Engineer: The target is a CopG-like ribbon-helix-helix domain-containing protein from Legionellaceae.

Target sequence: MSRLTISLPNNLHNRIASLAIKNNDSMSHMINLLIQVGLNHWFEKNEPLKEKTAVEKHCHQLIIQMNALIKNMSAELLKLNRDDFEKLQQGALMKYNELQNMPHENA

Starting minibinder: SRKSPAEKRRLHRQMRRIYDREGEAKIEGIARRAGIRSPARLRRMRRIRDRNFDAYWEELEKLI

A model of the two together, with the target as the first chain:
Amino acid sequence: MSRLTISLPNNLHNRIASLAIKNNDSMSHMINLLIQVGLNHWFEKNEPLKEKTAVEKHCHQLIIQMNALIKNMSAELLKLNRDDFEKLQQGALMKYNELQNMPHENA
Amino acid sequence: SRKSPAEKRRLHRQMRRIYDREGEAKIEGIARRAGIRSPARLRRMRRIRDRNFDAYWEELEKLI
């Protein structure tokens, strides 16, 4: 746990103190929470948000093209019928979404 | 009838080889058109491409 000393304007100090009292919370915990919210907002509105949106757009473009490739390979090599292929696509999408939500991938 | 484990491994390698080869060409095309030069962005695109194949293969293996 790192210690930090800061000076706050009286009106800001009082507003935070009022929030801490209303939520039955300590000043330290309330300030910690507000800083976390502020950092999340900062990263959402600035460089990380802009970069995230661009990456997701291009990843989406890539996946569309790769799924077309996979479809062609599967038809040529395995002669799957349309019902099997549709089930395969739905199952693969579900599994892909599971892999995207694994914790170590988000770190 | 179903494919043997050895046949599945051979098919997996064959499909992976084609997928990776064509996938690299597609990433290069997207990157050129969009001006993407960041190694981190390119690595993320390759990682997502790789996960897409793993998900597809896992489901395909159940059918063959």

Analyst: All structures and outcomes here come from computation, and none from experiment.

Engineer: What does A55L, in the binder's second helix, do?

Analyst: It is predicted to be harmless but no improvement, so the start remains the running best. Alanine touches target Lys95 and Tyr96, whereas leucine trades Tyr96 for Leu99. Binder Glu59 gains a salt bridge to target Lys95, while binder Tyr56 loses its hydrogen bond to target Ser74, so the changes may cancel.

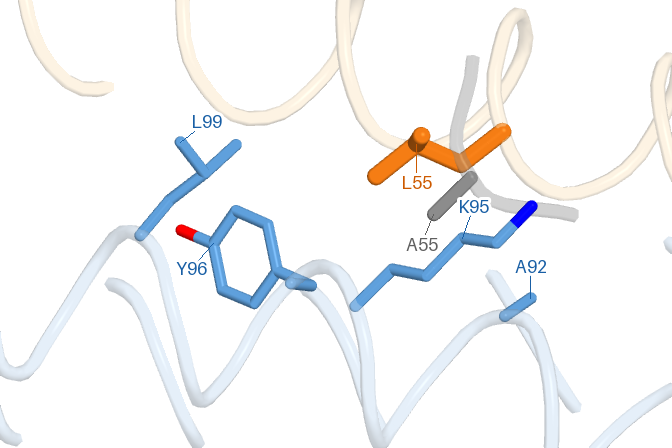
A55L beside target Ala92, Lys95, Tyr96 and Leu99, with the old side chain gray, the new orange and target residues blue. Each close-up shows one of several predicted models, with close polar atoms joined by dashes; only those that persist from model to model count as bonds in the text.

Engineer: And R47Y, on the same helix?

Analyst: This mutant ranks about the same and is set aside. Arginine has no steady partner, while tyrosine reaches target His104. That contact may be worth little, or be offset by binder Tyr56 leaving target Ala92.

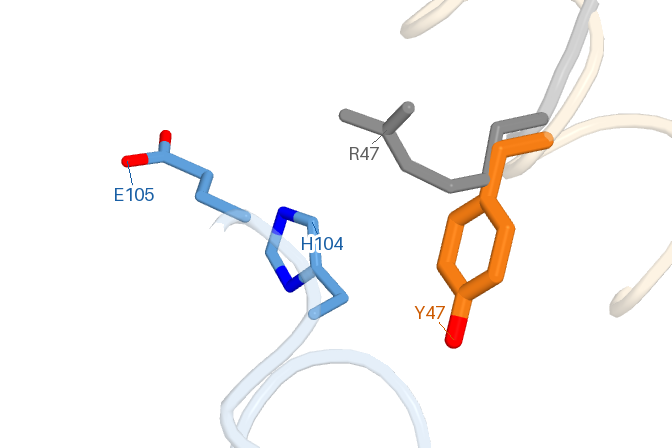
R47Y with target His104 and Glu105.

Engineer: What about G23D, in the first helix?

Analyst: It ranks far lower. Glycine only grazes target Met66, and the mutant cannot be placed reliably on the target. A charged group may be unwelcome beside that nonpolar side chain, but there are no new contacts to confirm it.

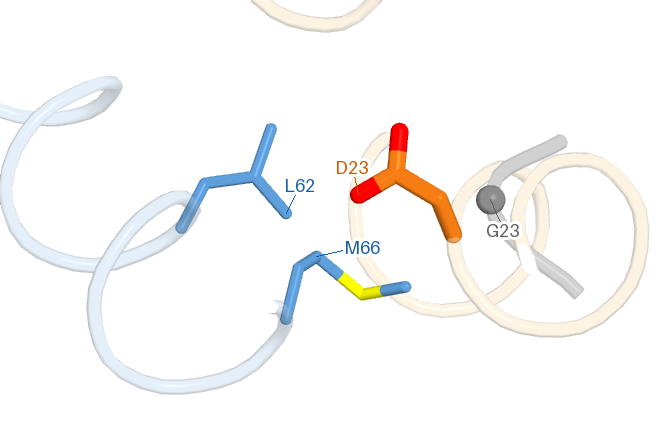
G23D with target Leu62 and Met66.

Engineer: How does I48V, in the second helix, fare?

Analyst: It is predicted to strengthen binding and becomes the running best. Valine, one carbon smaller, keeps target Cys59 and Ile63 but gives up Tyr96, and binder Arg51 now lies against target Gln100. A smaller branched side chain may let the helices settle together more comfortably.

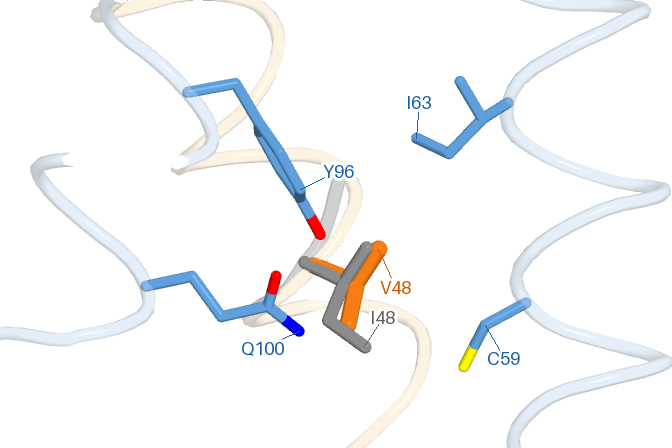
I48V with target Cys59, Ile63, Tyr96 and Gln100.

Engineer: With Val48 kept, what does E61K do near the binder's C-terminus?

Analyst: It ranks higher, so the running best now carries both edits. Neither side chain has a lasting target contact, and binder Glu58 loses its salt bridge to target Lys95. The contacts do not explain the gain.

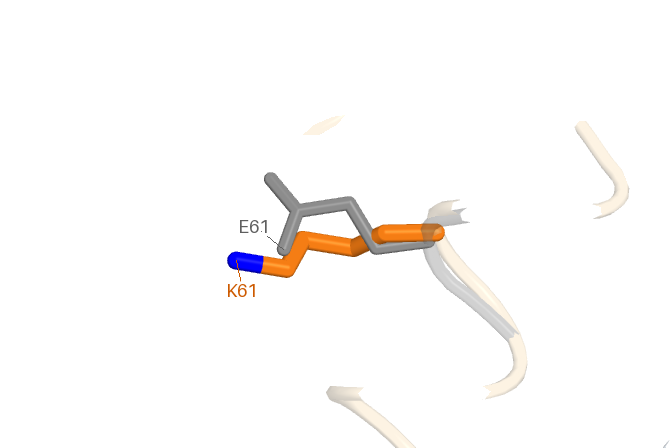
E61K, with no target residue near enough to draw.

Engineer: And another charge reversal nearby, E59R?

Analyst: That is predicted to weaken binding greatly. Both side chains touch target Gly91, but binder Arg51 and Asn52 lose target Tyr96, and Arg51 also leaves target Gln100. Repulsion from nearby target Lys95 may shift this stretch of helix.

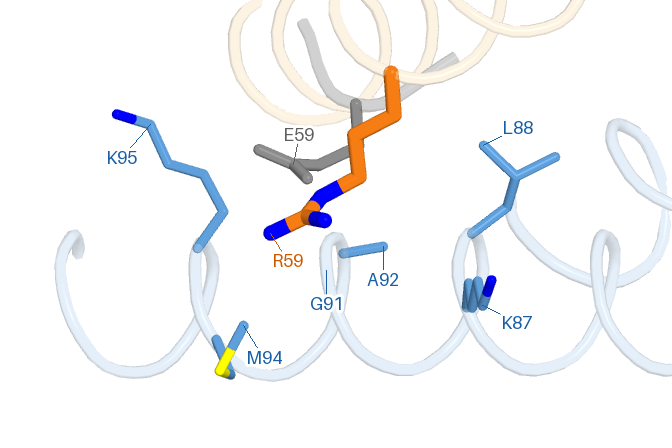
E59R with target Lys87, Gly91 and Lys95.

Engineer: What happens with Y19A, in the first helix?

Analyst: The mutant ranks lower. Tyrosine lies across target Met66, Ile70 and Met73, whereas alanine only brushes the methionines and Leu69. A methyl group is probably too small to cover this hydrophobic patch.

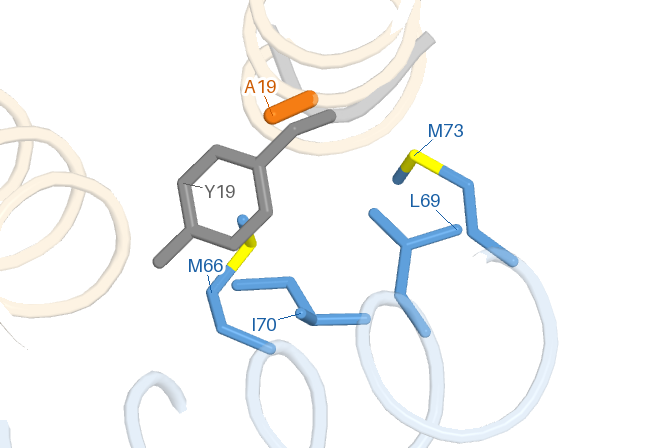
Y19A with target Met66, Leu69, Ile70 and Met73.

Engineer: What about V48I, restoring isoleucine with Lys61 present?

Analyst: It is predicted to be harmful, so valine stays. Both residues touch target Cys59 and Ile63, but with isoleucine, binder Arg49 loses target Leu62. This agrees with the earlier comparison and suggests that space is limited.

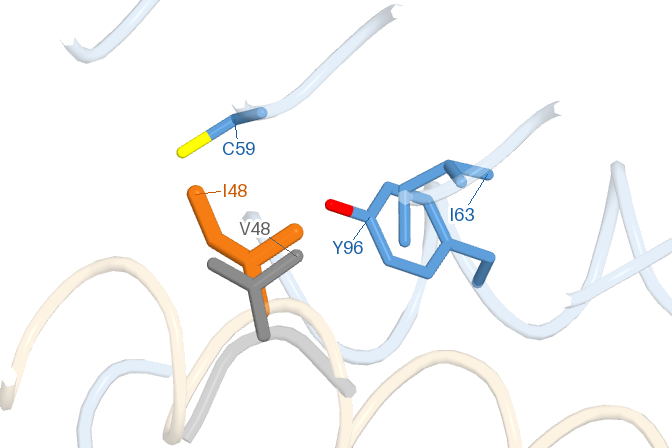
V48I with target Cys59, Ile63 and Tyr96.

Engineer: How does A55L do on the current running best?

Analyst: This time it ranks far lower. Leucine exchanges target Ala92 for Leu99, while binder Arg51 and Asn52 come away from target Tyr96. Since the starting design tolerates leucine, the two retained edits may seat the helix in a way that leaves less room for it.

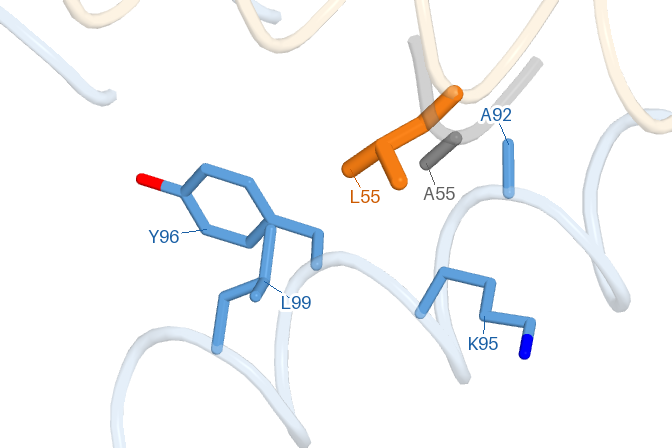
A55L with target Ala92, Lys95, Tyr96 and Leu99.

Engineer: Back in the first helix, what does G23Y do?

Analyst: It is predicted to weaken binding sharply. Tyrosine presses on target Leu62 and Met66, which glycine only skims, but binder Gln14, Tyr19 and Ile27 lose target Leu77, Met73 and Leu62, respectively. Taken with the aspartate result, this suggests that glycine lets the helix approach closely.

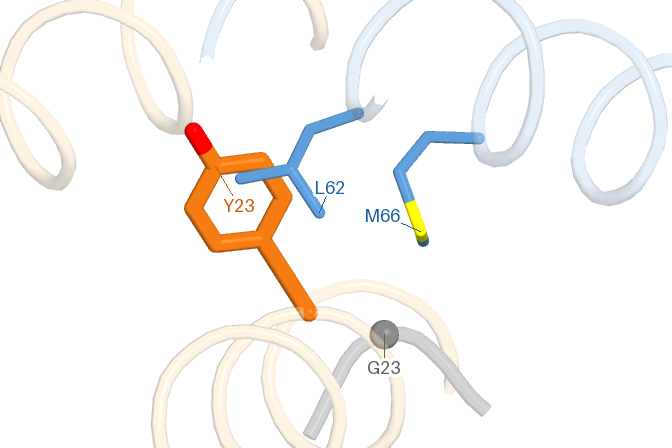
G23Y with target Leu62 and Met66.

Engineer: And an aromatic residue in the second helix, V48F?

Analyst: That mutant ranks far lower. Phenylalanine keeps target Cys59 but reaches Gln100 in place of Ile63, and binder Arg51 loses its own contact with target Gln100. The ring is probably too bulky for a site where valine outranks even isoleucine.

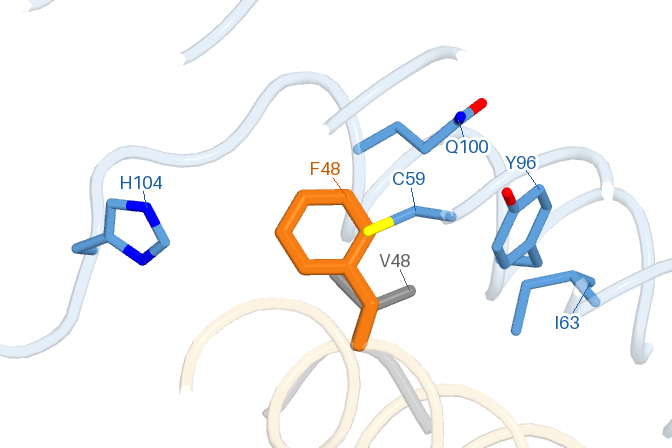
V48F with target Cys59, Ile63, Tyr96 and Gln100.

Engineer: What does L60Y, late in that helix, change?

Analyst: The ranking is about level, and leucine stays. Tyrosine retains target Leu78 and Leu88, adds Leu80 and hydrogen-bonds to Ser74. The cost of taking its hydroxyl out of water may offset those additions.

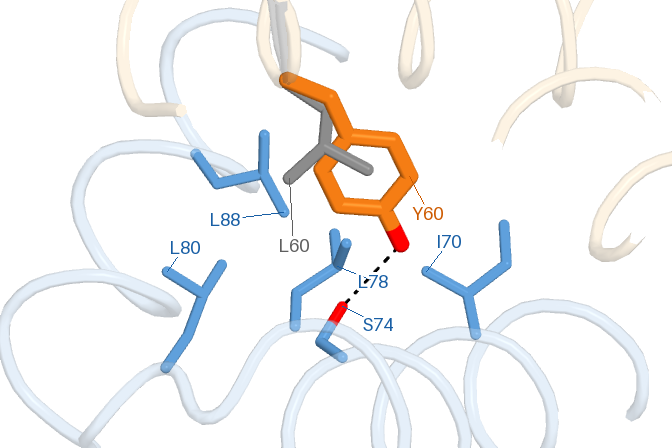
L60Y with target Ser74, Leu78, Leu80 and Leu88.

Engineer: How about R49M, midway along the second helix?

Analyst: It is predicted to be harmful. Arginine rests against target Leu62 and Met66, which methionine hardly reaches. Despite its charge, arginine has a long hydrocarbon stem, which may cover this nonpolar surface better.

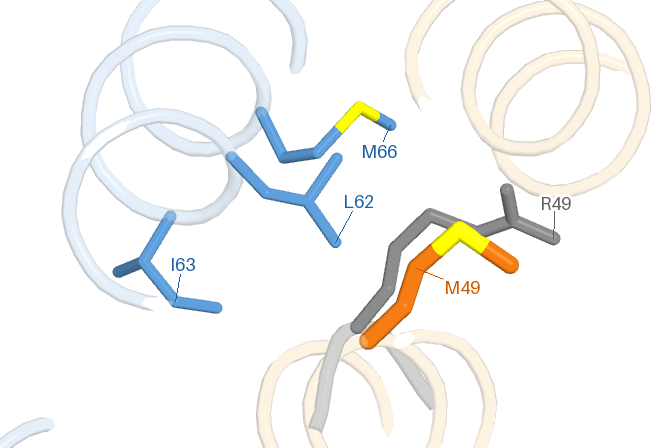
R49M with target Leu62, Ile63 and Met66.

Engineer: And R41A, near the beginning of that helix?

Analyst: The edit is predicted to weaken binding. Arginine touches target Val55 and forms a salt bridge with target Glu51, while alanine keeps only Val55. Losing the charge pair is a likely cause.

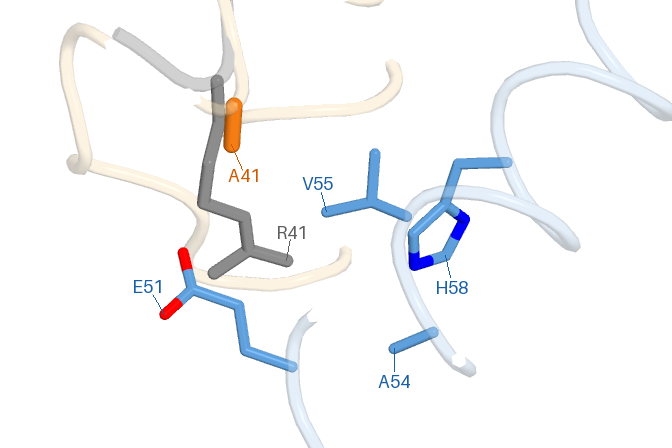
R41A with target Glu51 and Val55.

Engineer: What comes of Q14F, in the first helix?

Analyst: It is predicted to be harmless, but brings no gain and is not kept. Either side chain meets target Leu77. Binder Met15 also gains that leucine, but binder Tyr19 loses target Met73, so the hydrophobic contact may simply be redistributed.

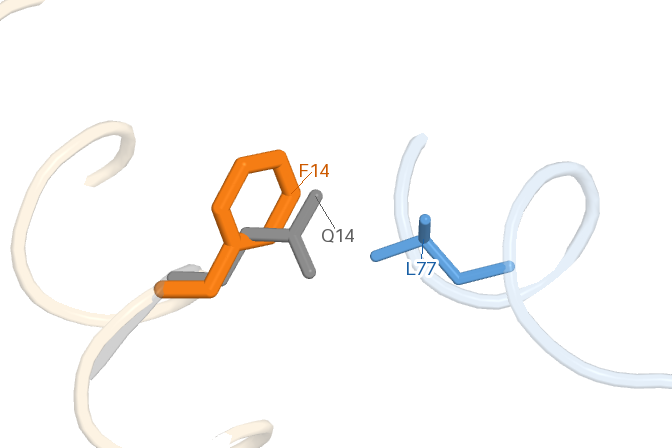
Q14F with target Leu77.

Engineer: And R51W, in the second helix?

Analyst: It ranks lower. Tryptophan keeps target Tyr96 and Leu99 but swaps Gln100 for His104. Flexible arginine, with its polar tip, may suit this partly polar surface better than a rigid ring does.

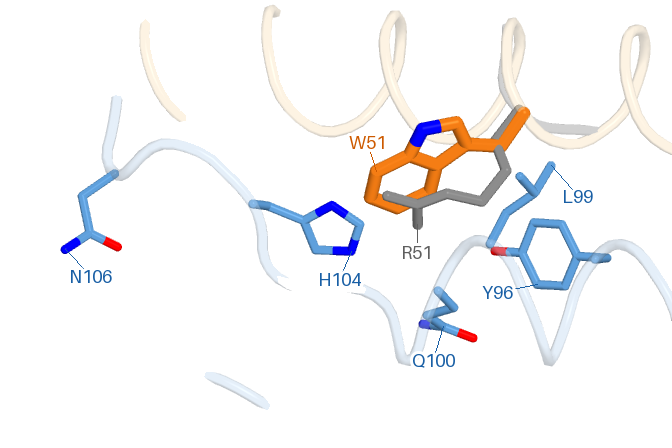
R51W with target Tyr96, Leu99, Gln100 and His104.

Engineer: Which design is best overall?

Analyst: The one carrying I48V and E61K. It ranks far higher than the start, and its interface is predicted with confidence.

Final sequence: SRKSPAEKRRLHRQMRRIYDREGEAKIEGIARRAGIRSPARLRRMRRVRDRNFDAYWEELKKLI

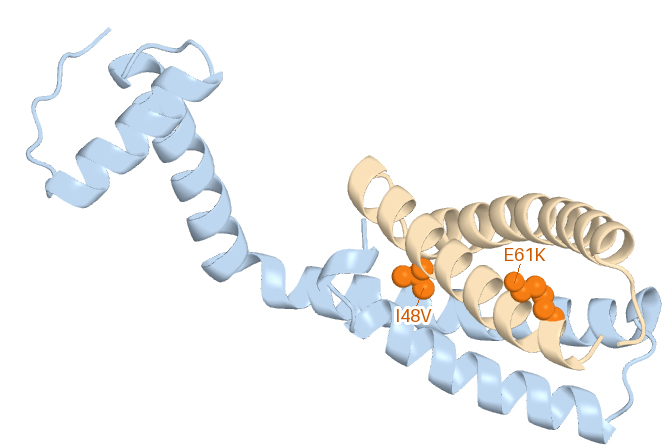
The whole final complex, with the target pale blue, the binder pale orange and the I48V and E61K side chains as orange spheres.

Engineer: What does this target want from a binder?

Analyst: The predictions favor two helices closely covering its hydrophobic surface. On the first, they favor a large side chain like binder Tyr19 over target Met66, Ile70 and Met73, and glycine at binder position 23. On the second, they favor compact Val48 against target Cys59 and Ile63, and small Ala55 beside target Ala92. Binder arginines are preferred at 41, paired with target Glu51, at 49, across target Leu62 and Met66, and at 51, along target Tyr96 and Gln100. Binder Lys61 is favored for reasons the contacts leave open.

Binder Asn52 and Tyr56 also sit in the modelled interface, though neither is tested, while position 14 tolerates phenylalanine and 60 tolerates tyrosine. The predictions argue against added bulk at binder positions 23, 48 and 55, arginine at 59, and trimming Tyr19 or Arg41 to alanine.